# A minibinder for a TrmB C-terminal domain protein

A loop phenylalanine, lying within reach of two binder helices, was the landmark of this site. The target was the transcription regulator TrmB C-terminal domain-containing protein from Candidatus Lokiarchaeota archaeon, and the binder was a 94-residue, three-helix minibinder. All structures and outcomes here were computed, and none was checked by experiment.

Target sequence: MVRIIPTTNDEITKLKEKINSLEEEMIFLKEDLEAADDEVEELETRLRSLEQGNAHYYPRKEVIQKLYEAIQTAQHNIILTAPSIQDIGVLFLFEISANVNIKVACNIESGNSSDQEILDELQGFDNITFRLYDGNDRFCALIDGEKLLFGACGSKKDQILLVQTTDPNHIKIFNTLVMEAWLRGKKL

Starting design: SLSKEEKEINEIKMKIIKKLIKILEKEYKELAKAGIPSAELLKEIVKLYPKLFFLILMNQDDDDDDPEVEAYMKEIWHEALKAMIEARYVEKNS

Computed backbone of the complex, before any changes:
């Protein structure tokens, strides 16, 4: 590989052909992915039409996925709480735009090398701030002050009572619970 | 928990996403060799890693923690982080 940019017609044309070939393959794969996504969505819709009970209780994995999807919509700020920094780690916060201010309250065990690794890596991002909250009792995301997910952890780890809302009146009612972990959290 | 059909579709999605990551990495390497690295391609790669991660997570049975699967999920996390750090450096230096 030469250190300088290709300068001949042949070299430029060959690079363009390589890039075009890769992009054509990607288009085909993206279409296949979209078709698979549509198929899952249809299955979920059919399953939802067959449900007969209250579905406000969710497994931990589903709550984390819903949190991940919700925080992708943030434009300005996120107030985020989870029982452990391990729960925070799987949200891929470093993917979110640096323009979004992220405040995180979670439990972080100083003697746990895995917890410290995640903390060290995420603290490298200027837009992410951590506070220690060791209640281990909730999942919360308040996004731009206008979208709320609040998950109360039950007596079983896969029994989370989840509320999702964009209604300002609902958010006002939950505000104290939403902000408690951050406001009472210890600065690191 | 997921039905067998849902798990099978998720396996297909995982294969597609792995191929997309490989193709994007190849395209990035070709541009980087030509002296024109692309932060945008790196960020596309970063967006695919969480999708792969969650497909693997959702397909796991709750009572069957396979150490190889857990190690692979950690690898995905670190690869996503590495790609994002590189994207920041490419943006800063362009």
């Amino acid at each position: 590989m030469v250190r300088i940019i290709p300068t001949t017609n042949d070299e430029i044309t060959k690079l363009k052909e390589k890039i075009n070939s890769l992009e054509e393959e990607m288009i085909f794969l993206k279409e296949d992915l979209e078709a698979a996504d549509d198929e899952v969505e249809e299955l979920e819709t059919r399953l939802r039409s067959l449900e007969q009970g209250n579905a406000h209780y969710y497994p931990r994995k589903e709550v984390i996925q819903k949190l991940y999807e919700a925080i992708q919509t943030a434009q300005h700020n996120i107030i985020l709480t989870a029982p452990s920094i391990q729960d925070i780690g799987v949200l891929f916060l470093f993917e979110i735009s640096a323009n979004v201010n992220i405040k995180v309250a979670c439990n972080i065990e100083s003697g746990n090398s895995s917890d410290q690794e995640i903390l060290d890596e995420l603290q490298g991002f200027d837009n992410i701030t951590f506070r220690l909250y060791d209640g281990n009792d909730r999942f919360c995301a308040l996004i731009d002050g206008e979208k709320l997910l609040f998950g109360a952890c039950g007596s079983k780890k896969d029994q989370i009572l989840l509320v999702q809302t964009t209604d300002p009146n609902h958010i006002k009612i939950f505000n104290t619970l939403v902000m408690e972990a951050w406001l009472r959290g210890k600065k690191l | 928990s997921l039905s067998k059909e849902e798990k099978e579709i998720n396996e297909i999605k995982m294969k597609i996403i792995k191929k997309l990551i490989k193709i994007l990495e190849k395209e990035y390497k070709e541009l980087a060799k030509a002296g024109i690295p692309s932060a945008e391609l790196l960020k596309e790669i970063v967006k695919l890693y969480p999708k792969l991660f969650f497909l693997i997570l959702m397909n796991q049975d709750d009572d069957d923690d396979d150490p190889e699967v857990e190690a692979y999920m950690k690898e995905i996390w670190h690869e996503a982080l590495k790609a994002m750090i590189e994207a920041r450096y490419v943006e800063k230096n362009s």

The landmark was target Phe92. Binder helices 2 and 3 covered it and its neighbours Tyr68 and Phe94, while helix 1 ran along the target's long N-terminal helix. Each step mutated the incumbent, the best design up to that point.

## Helix 1 and the aromatic patch

For the Leu31Ala/Lys47Arg variant in step 1, we'd expect binding on par with the starting design, which remained the incumbent. Shortening helix 1 residue 31 removed its contact with target Ile19. On helix 2, Lys47 had only grazed target Glu95, and arginine brushed Glu95 and Tyr68. Both positions seemed peripheral.

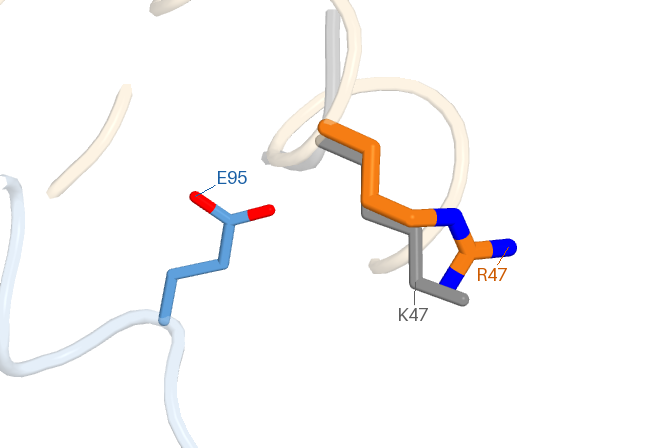
Lys47Arg beside target Glu95, with the old side chain gray, the new one orange and target residues blue. These views use one predicted model apiece and draw its polar contacts as dashes; the discussion ignores those that don't recur across predictions.

In step 2, Lys26Arg/Pro50Ala was predicted to bind more strongly, and it became the incumbent. Arg26 made less contact with target Leu22 than the lysine had. Ala50 sat against target Tyr68 and Phe92, as proline had, and binder Arg88 gained a hydrogen bond to the target's Phe94 backbone. Replacing proline may have steadied helix 2, though neither mutation was tested alone.

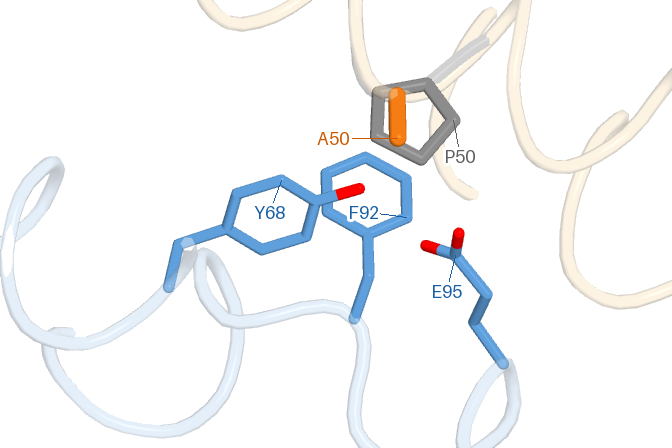
Pro50Ala with target Tyr68, Phe92 and Glu95.

Step 3 flagged Ala34Ser/Ala80Leu as probably looser than the incumbent, and it was dropped. Residue 34 hardly reached target Leu15 in either form. Leu80, on helix 3, met the same target rings as alanine, Phe92 and Phe94, but salt bridges from binder Asp62 to target Lys61 and binder Lys74 to target Glu117 disappeared. The extra bulk may have pushed the surfaces apart.

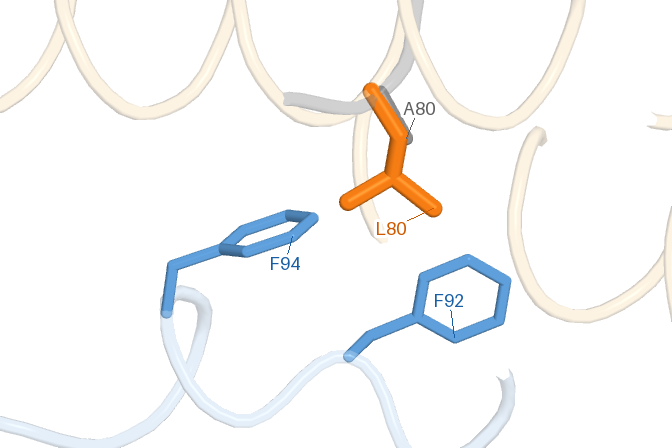
Ala80Leu with target Phe92 and Phe94.

For Glu27Asp/Ala32Leu in step 4, the computed verdict was inconsequential, and the incumbent stayed. Binder Glu27 had lain near the like charge of target Glu23, whereas the shorter aspartate only skimmed target Leu22. Easing that repulsion brought no evident benefit. Binder residue 32 had no lasting contact before or after.

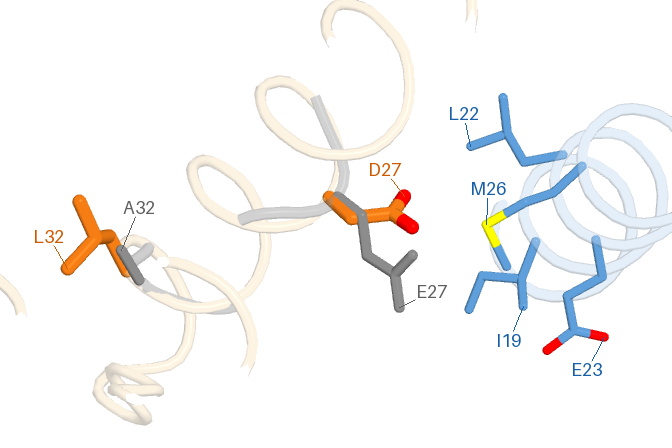
Glu27Asp/Ala32Leu near target Ile19, Leu22, Glu23 and Met26.

The Lys13Leu/Glu30Gln mutations of step 5 severely compromised predicted affinity and were rejected. Binder Lys13 had lain across target Leu33 and Ala36 and formed a salt bridge with Asp37, while binder Glu30 had paired with target Lys18. Without these charges the pose shifted: Leu13 moved to target Val40 and Leu43, and Gln30 hydrogen-bonded to target Glu25. One or both salt bridges may have held helix 1 in register.

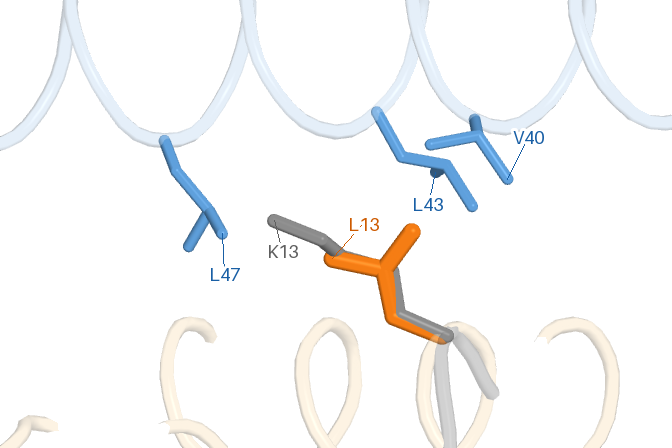
Lys13Leu with target Val40, Leu43 and Leu47, the old binder overlaid on the new pose.

For Ala50Leu/Phe54Asn in step 6, we'd expect far weaker binding, so the incumbent was kept. Ala50 had rested on target Tyr68 and Phe92, and binder Phe54 had covered those rings plus Ile64 and Gln65. The variant could not be placed reliably. Crowding at 50, or a small polar group at 54, could have spoiled this largely hydrophobic patch.

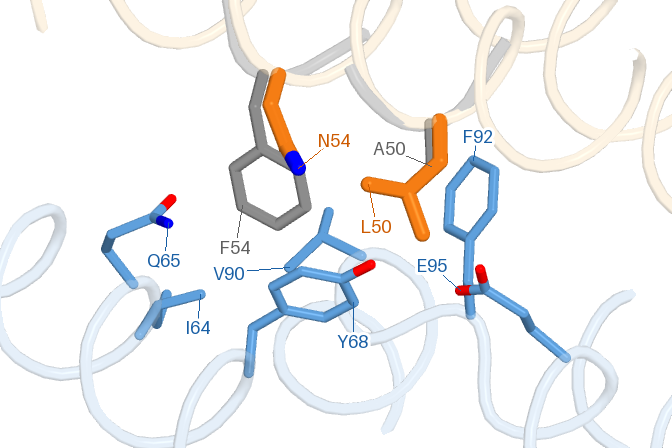
Ala50Leu/Phe54Asn with target Ile64, Gln65, Tyr68, Val90, Phe92 and Glu95.

## The charged margins and the helix 2 face

In step 7, Ile16Glu/Ile85Lys appeared to bind more strongly in the model, and it took over as incumbent. On helix 3, residue 85 traded contact with target Phe125 for a salt bridge to target Glu121, a plausible source of the gain. Residue 16 gave up packing against target Leu29, Asp32 and Leu33 and put a negative charge near Asp32. That looked unfavourable, but the separate effects were unknown.

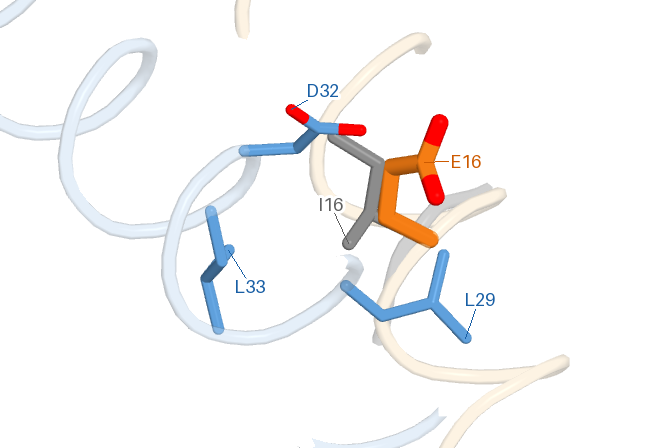
Ile16Glu with target Leu29, Asp32 and Leu33.

Step 8 flagged Glu5Val/Lys51His as probably indistinguishable from the incumbent in predicted binding, and it was not adopted. Binder Glu5 had just reached target Leu43, and binder Lys51 had formed a salt bridge with target Asp37. Neither replacement held a contact, so that bridge seemed dispensable.

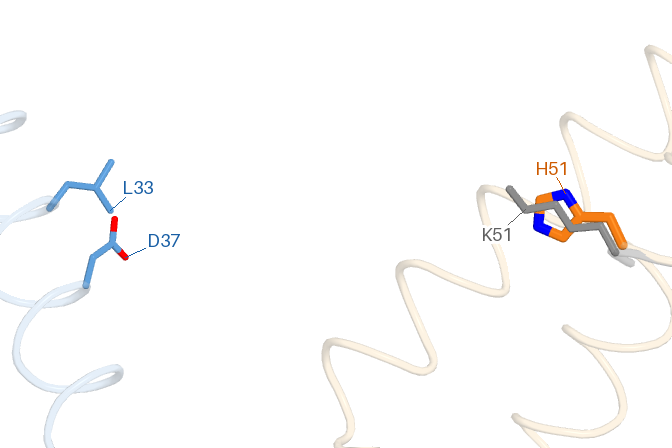
Lys51His with target Leu33 and Asp37.

Ile9Leu/Val46Ala, in step 9, also drew a neutral computed verdict and was set aside. Binder Ile9 had leaned on target Glu39 and Val40, but leucine found no stable partner. Trimming binder Val46 left it only faintly touching target Glu95, and binder Ala50 lost target Tyr68. These contacts apparently counted for little.

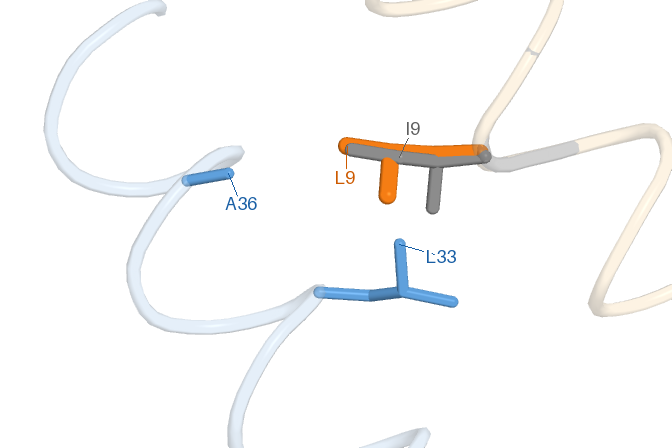
Ile9Leu with target Leu33 and Ala36, the old binder overlaid on the new pose.

The Ile9Trp/Ala50Leu mutations of step 10 sharply reduced predicted affinity and were discarded. Trp9 lay on target Ala36 and Val40, while binder Lys13 lost its packing on target Leu33 and Ala36. Leu50 kept target Tyr68 and Phe92 and added Glu95. Either large side chain could have acted as a wedge, though Ala50Leu had now featured in two large losses.

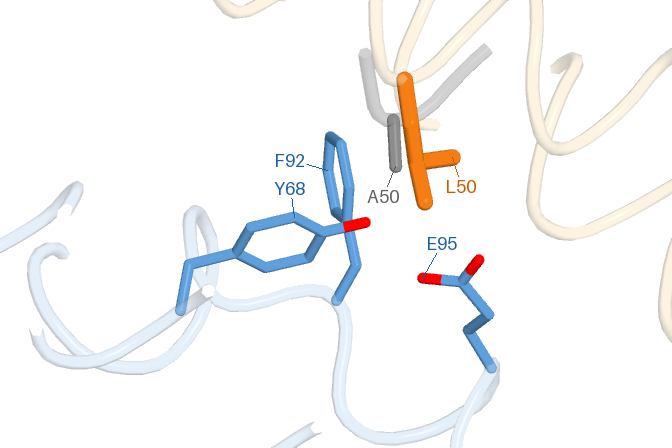
Ala50Leu with target Tyr68, Phe92 and Glu95.

## Around target Lys61 and Tyr68

For Gln60His/Asp62Asn in step 11, we'd expect binding level with the incumbent, which stayed. Both residues lay in the binder loop after helix 2. His60 kept the backbone hydrogen bond to target Lys61. Asn62 gave up a salt bridge with Lys61 but replaced repulsion from target Asp158 with a hydrogen bond, so the effects may have cancelled.

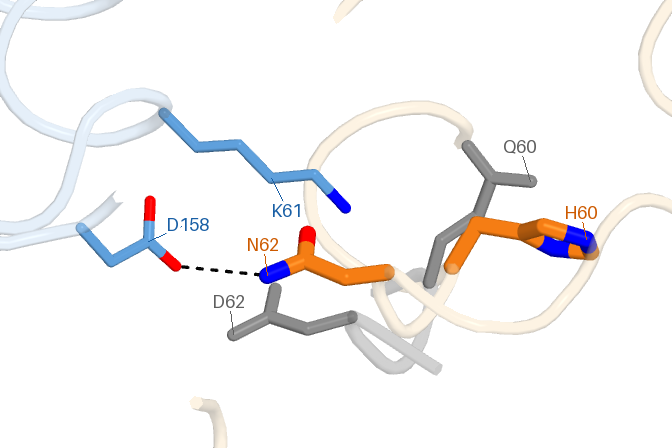
Gln60His/Asp62Asn with target Lys61 and Asp158.

In step 12, Ala50Val/Ala80Lys was predicted to bind far less strongly and was not kept. Both alanines had sat against target Phe92, with Ala50 also near Tyr68 and Ala80 on Phe94. No trustworthy pose emerged. A branched valine and a long, charged lysine probably fitted poorly against those rings, consistent with the earlier leucines at both positions.

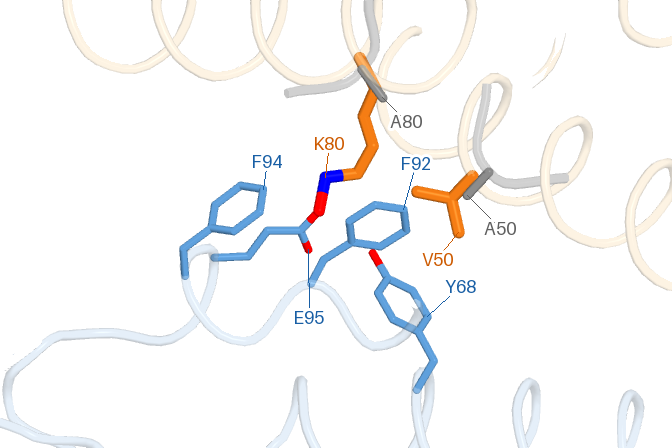
Ala50Val/Ala80Lys with target Tyr68, Phe92, Phe94 and Glu95.

Step 13 flagged Phe54Met/Leu57Tyr as probably tighter, and it became the incumbent. Met54 kept target Gln65 and Tyr68, released Ile64 and Phe92, and reached Val90. Tyr57 preserved the backbone hydrogen bond to target Lys61 and added packing against Lys61, Ile64 and Val90. Binder Trp77 also gained target Ile118 and Leu122. A flexible methionine beside a new ring may have filled this surface better, though the credit belonged to the pair.

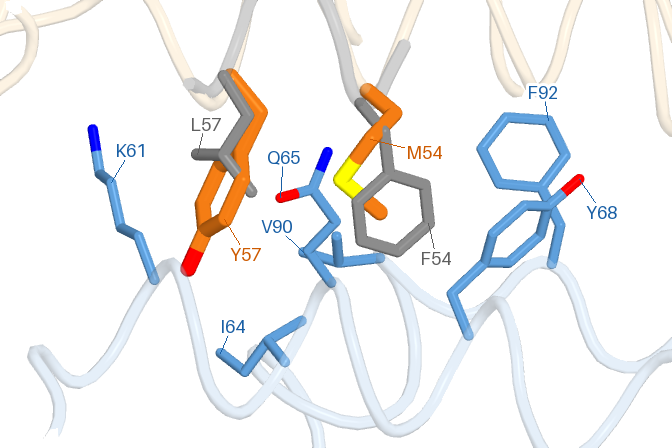
Phe54Met/Leu57Tyr with target Lys61, Ile64, Gln65, Tyr68, Val90 and Phe92.

## The helix 1 flank and the hydrophobic centre

For Ile9Met/Leu24Met in step 14, the computed verdict was no real change, leaving the incumbent in place. Met9 retained target Val40 and added Glu39, while Met24 met target Met26 just as leucine had. Exchanges between hydrophobic side chains of similar size seemed well tolerated here.

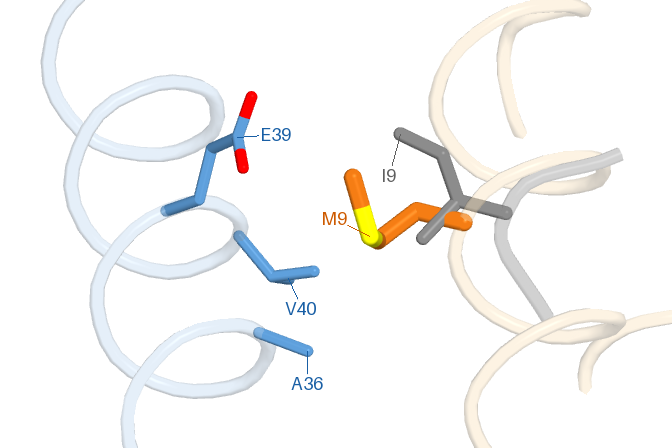
Ile9Met with target Ala36, Glu39 and Val40.

The Glu30Thr/Met54Leu mutations of step 15 spared predicted affinity but were not carried forward. Thr30 lost the salt bridge to target Lys18, kept Leu15 and picked up Ile19. Of methionine's three target partners, Leu54 retained only Tyr68. Losing the Lys18 bridge without harm suggested that Lys13Leu had been the more damaging mutation in step 5.

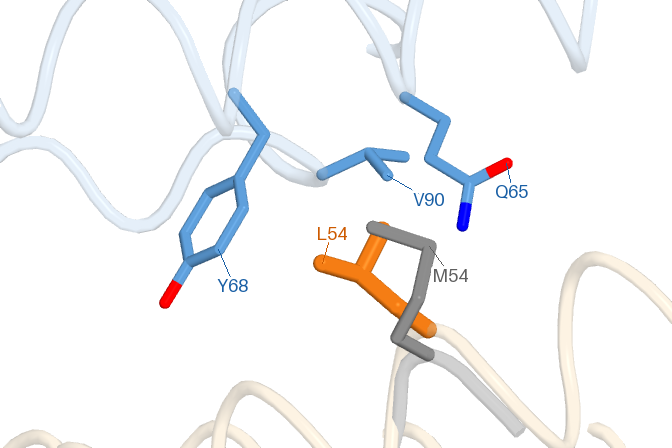
Met54Leu with target Gln65, Tyr68 and Val90.

For Leu81Arg/Met84Phe in step 16, we'd expect much weaker binding, and it was rejected. Arg81 kept leucine's contacts with target Phe94, Glu121 and Phe125, adding a salt bridge and a hydrogen bond to Glu121. Phe84 still met target Phe94 and also reached Phe125. However, binder Lys85 lost its own bridge to Glu121, and binder Trp77 lost target Ile118. Charge and bulk among these rings may have cost more than the new contacts supplied.

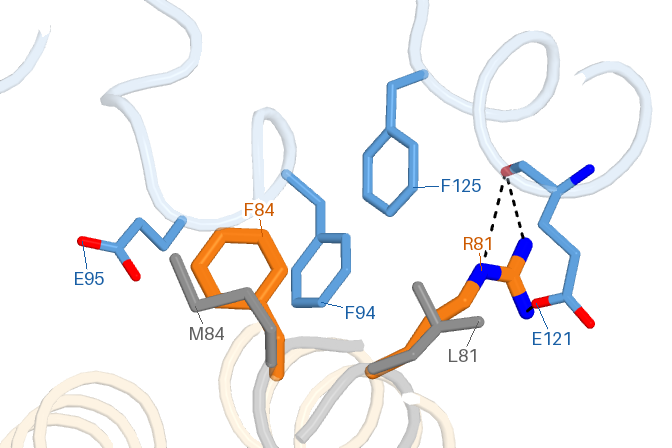
Leu81Arg/Met84Phe with target Phe94, Glu95, Glu121 and Phe125.

In step 17, Glu30Tyr/Ala34Ile was predicted to bind about as strongly as the incumbent, which stayed. Tyr30 held on to target Leu15 but not Lys18, and Ile34 settled against Leu15, which alanine had scarcely reached. Hydrophobic contact may have offset the salt bridge, or this end of helix 1 may have mattered little.

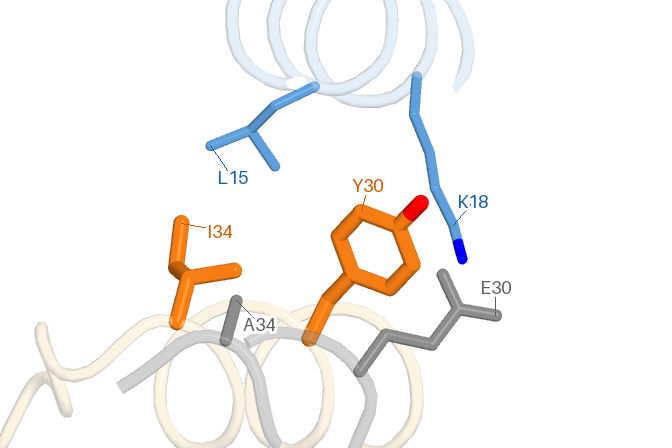
Glu30Tyr/Ala34Ile with target Leu15 and Lys18.

## The whole interface

The best design came from step 13 and carried Ile16Glu/Lys26Arg/Pro50Ala/Phe54Met/Leu57Tyr/Ile85Lys. It was predicted to bind far better than the starting design, with a confidently modelled interface.

Final design: SLSKEEKEINEIKMKEIKKLIKILEREYKELAKAGIPSAELLKEIVKLYAKLFMLIYMNQDDDDDDPEVEAYMKEIWHEALKAMKEARYVEKNS

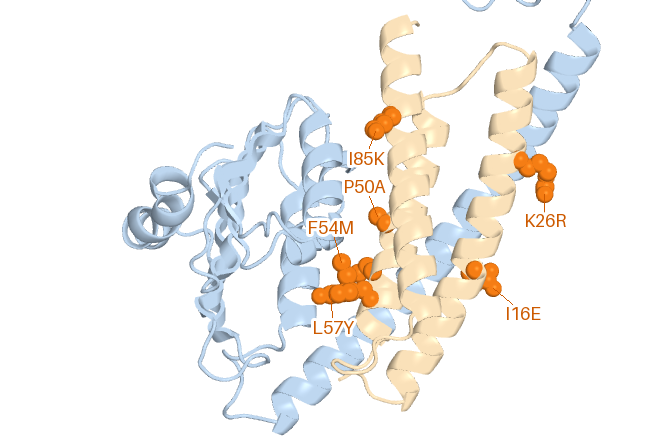
The final complex, with the target pale blue, the binder pale orange and side chains differing from the start as orange spheres.

## What the target wanted

The predictions favored a close hydrophobic fit over target Tyr68, Val90, Phe92 and Phe94. That meant alanine at binder positions 50 and 80, methionine or leucine at 54, tyrosine at 57, and the original Leu81 and Met84. Binder Phe53 and Trp77 also lay on this patch, although neither was varied.

Around it, the predictions favored binder lysines at 13 and 85, facing target Asp37 and Glu121. Salt bridges from binder positions 30, 51 and 62 appeared expendable, and binder position 9 accepted medium-sized hydrophobic side chains.

Since every mutation came paired, individual blame remained an inference. The changes to avoid, by these predictions, were larger side chains at 50 or 80, asparagine at 54, added charge or bulk at 81 and 84, loss of Lys13, and possibly tryptophan at 9.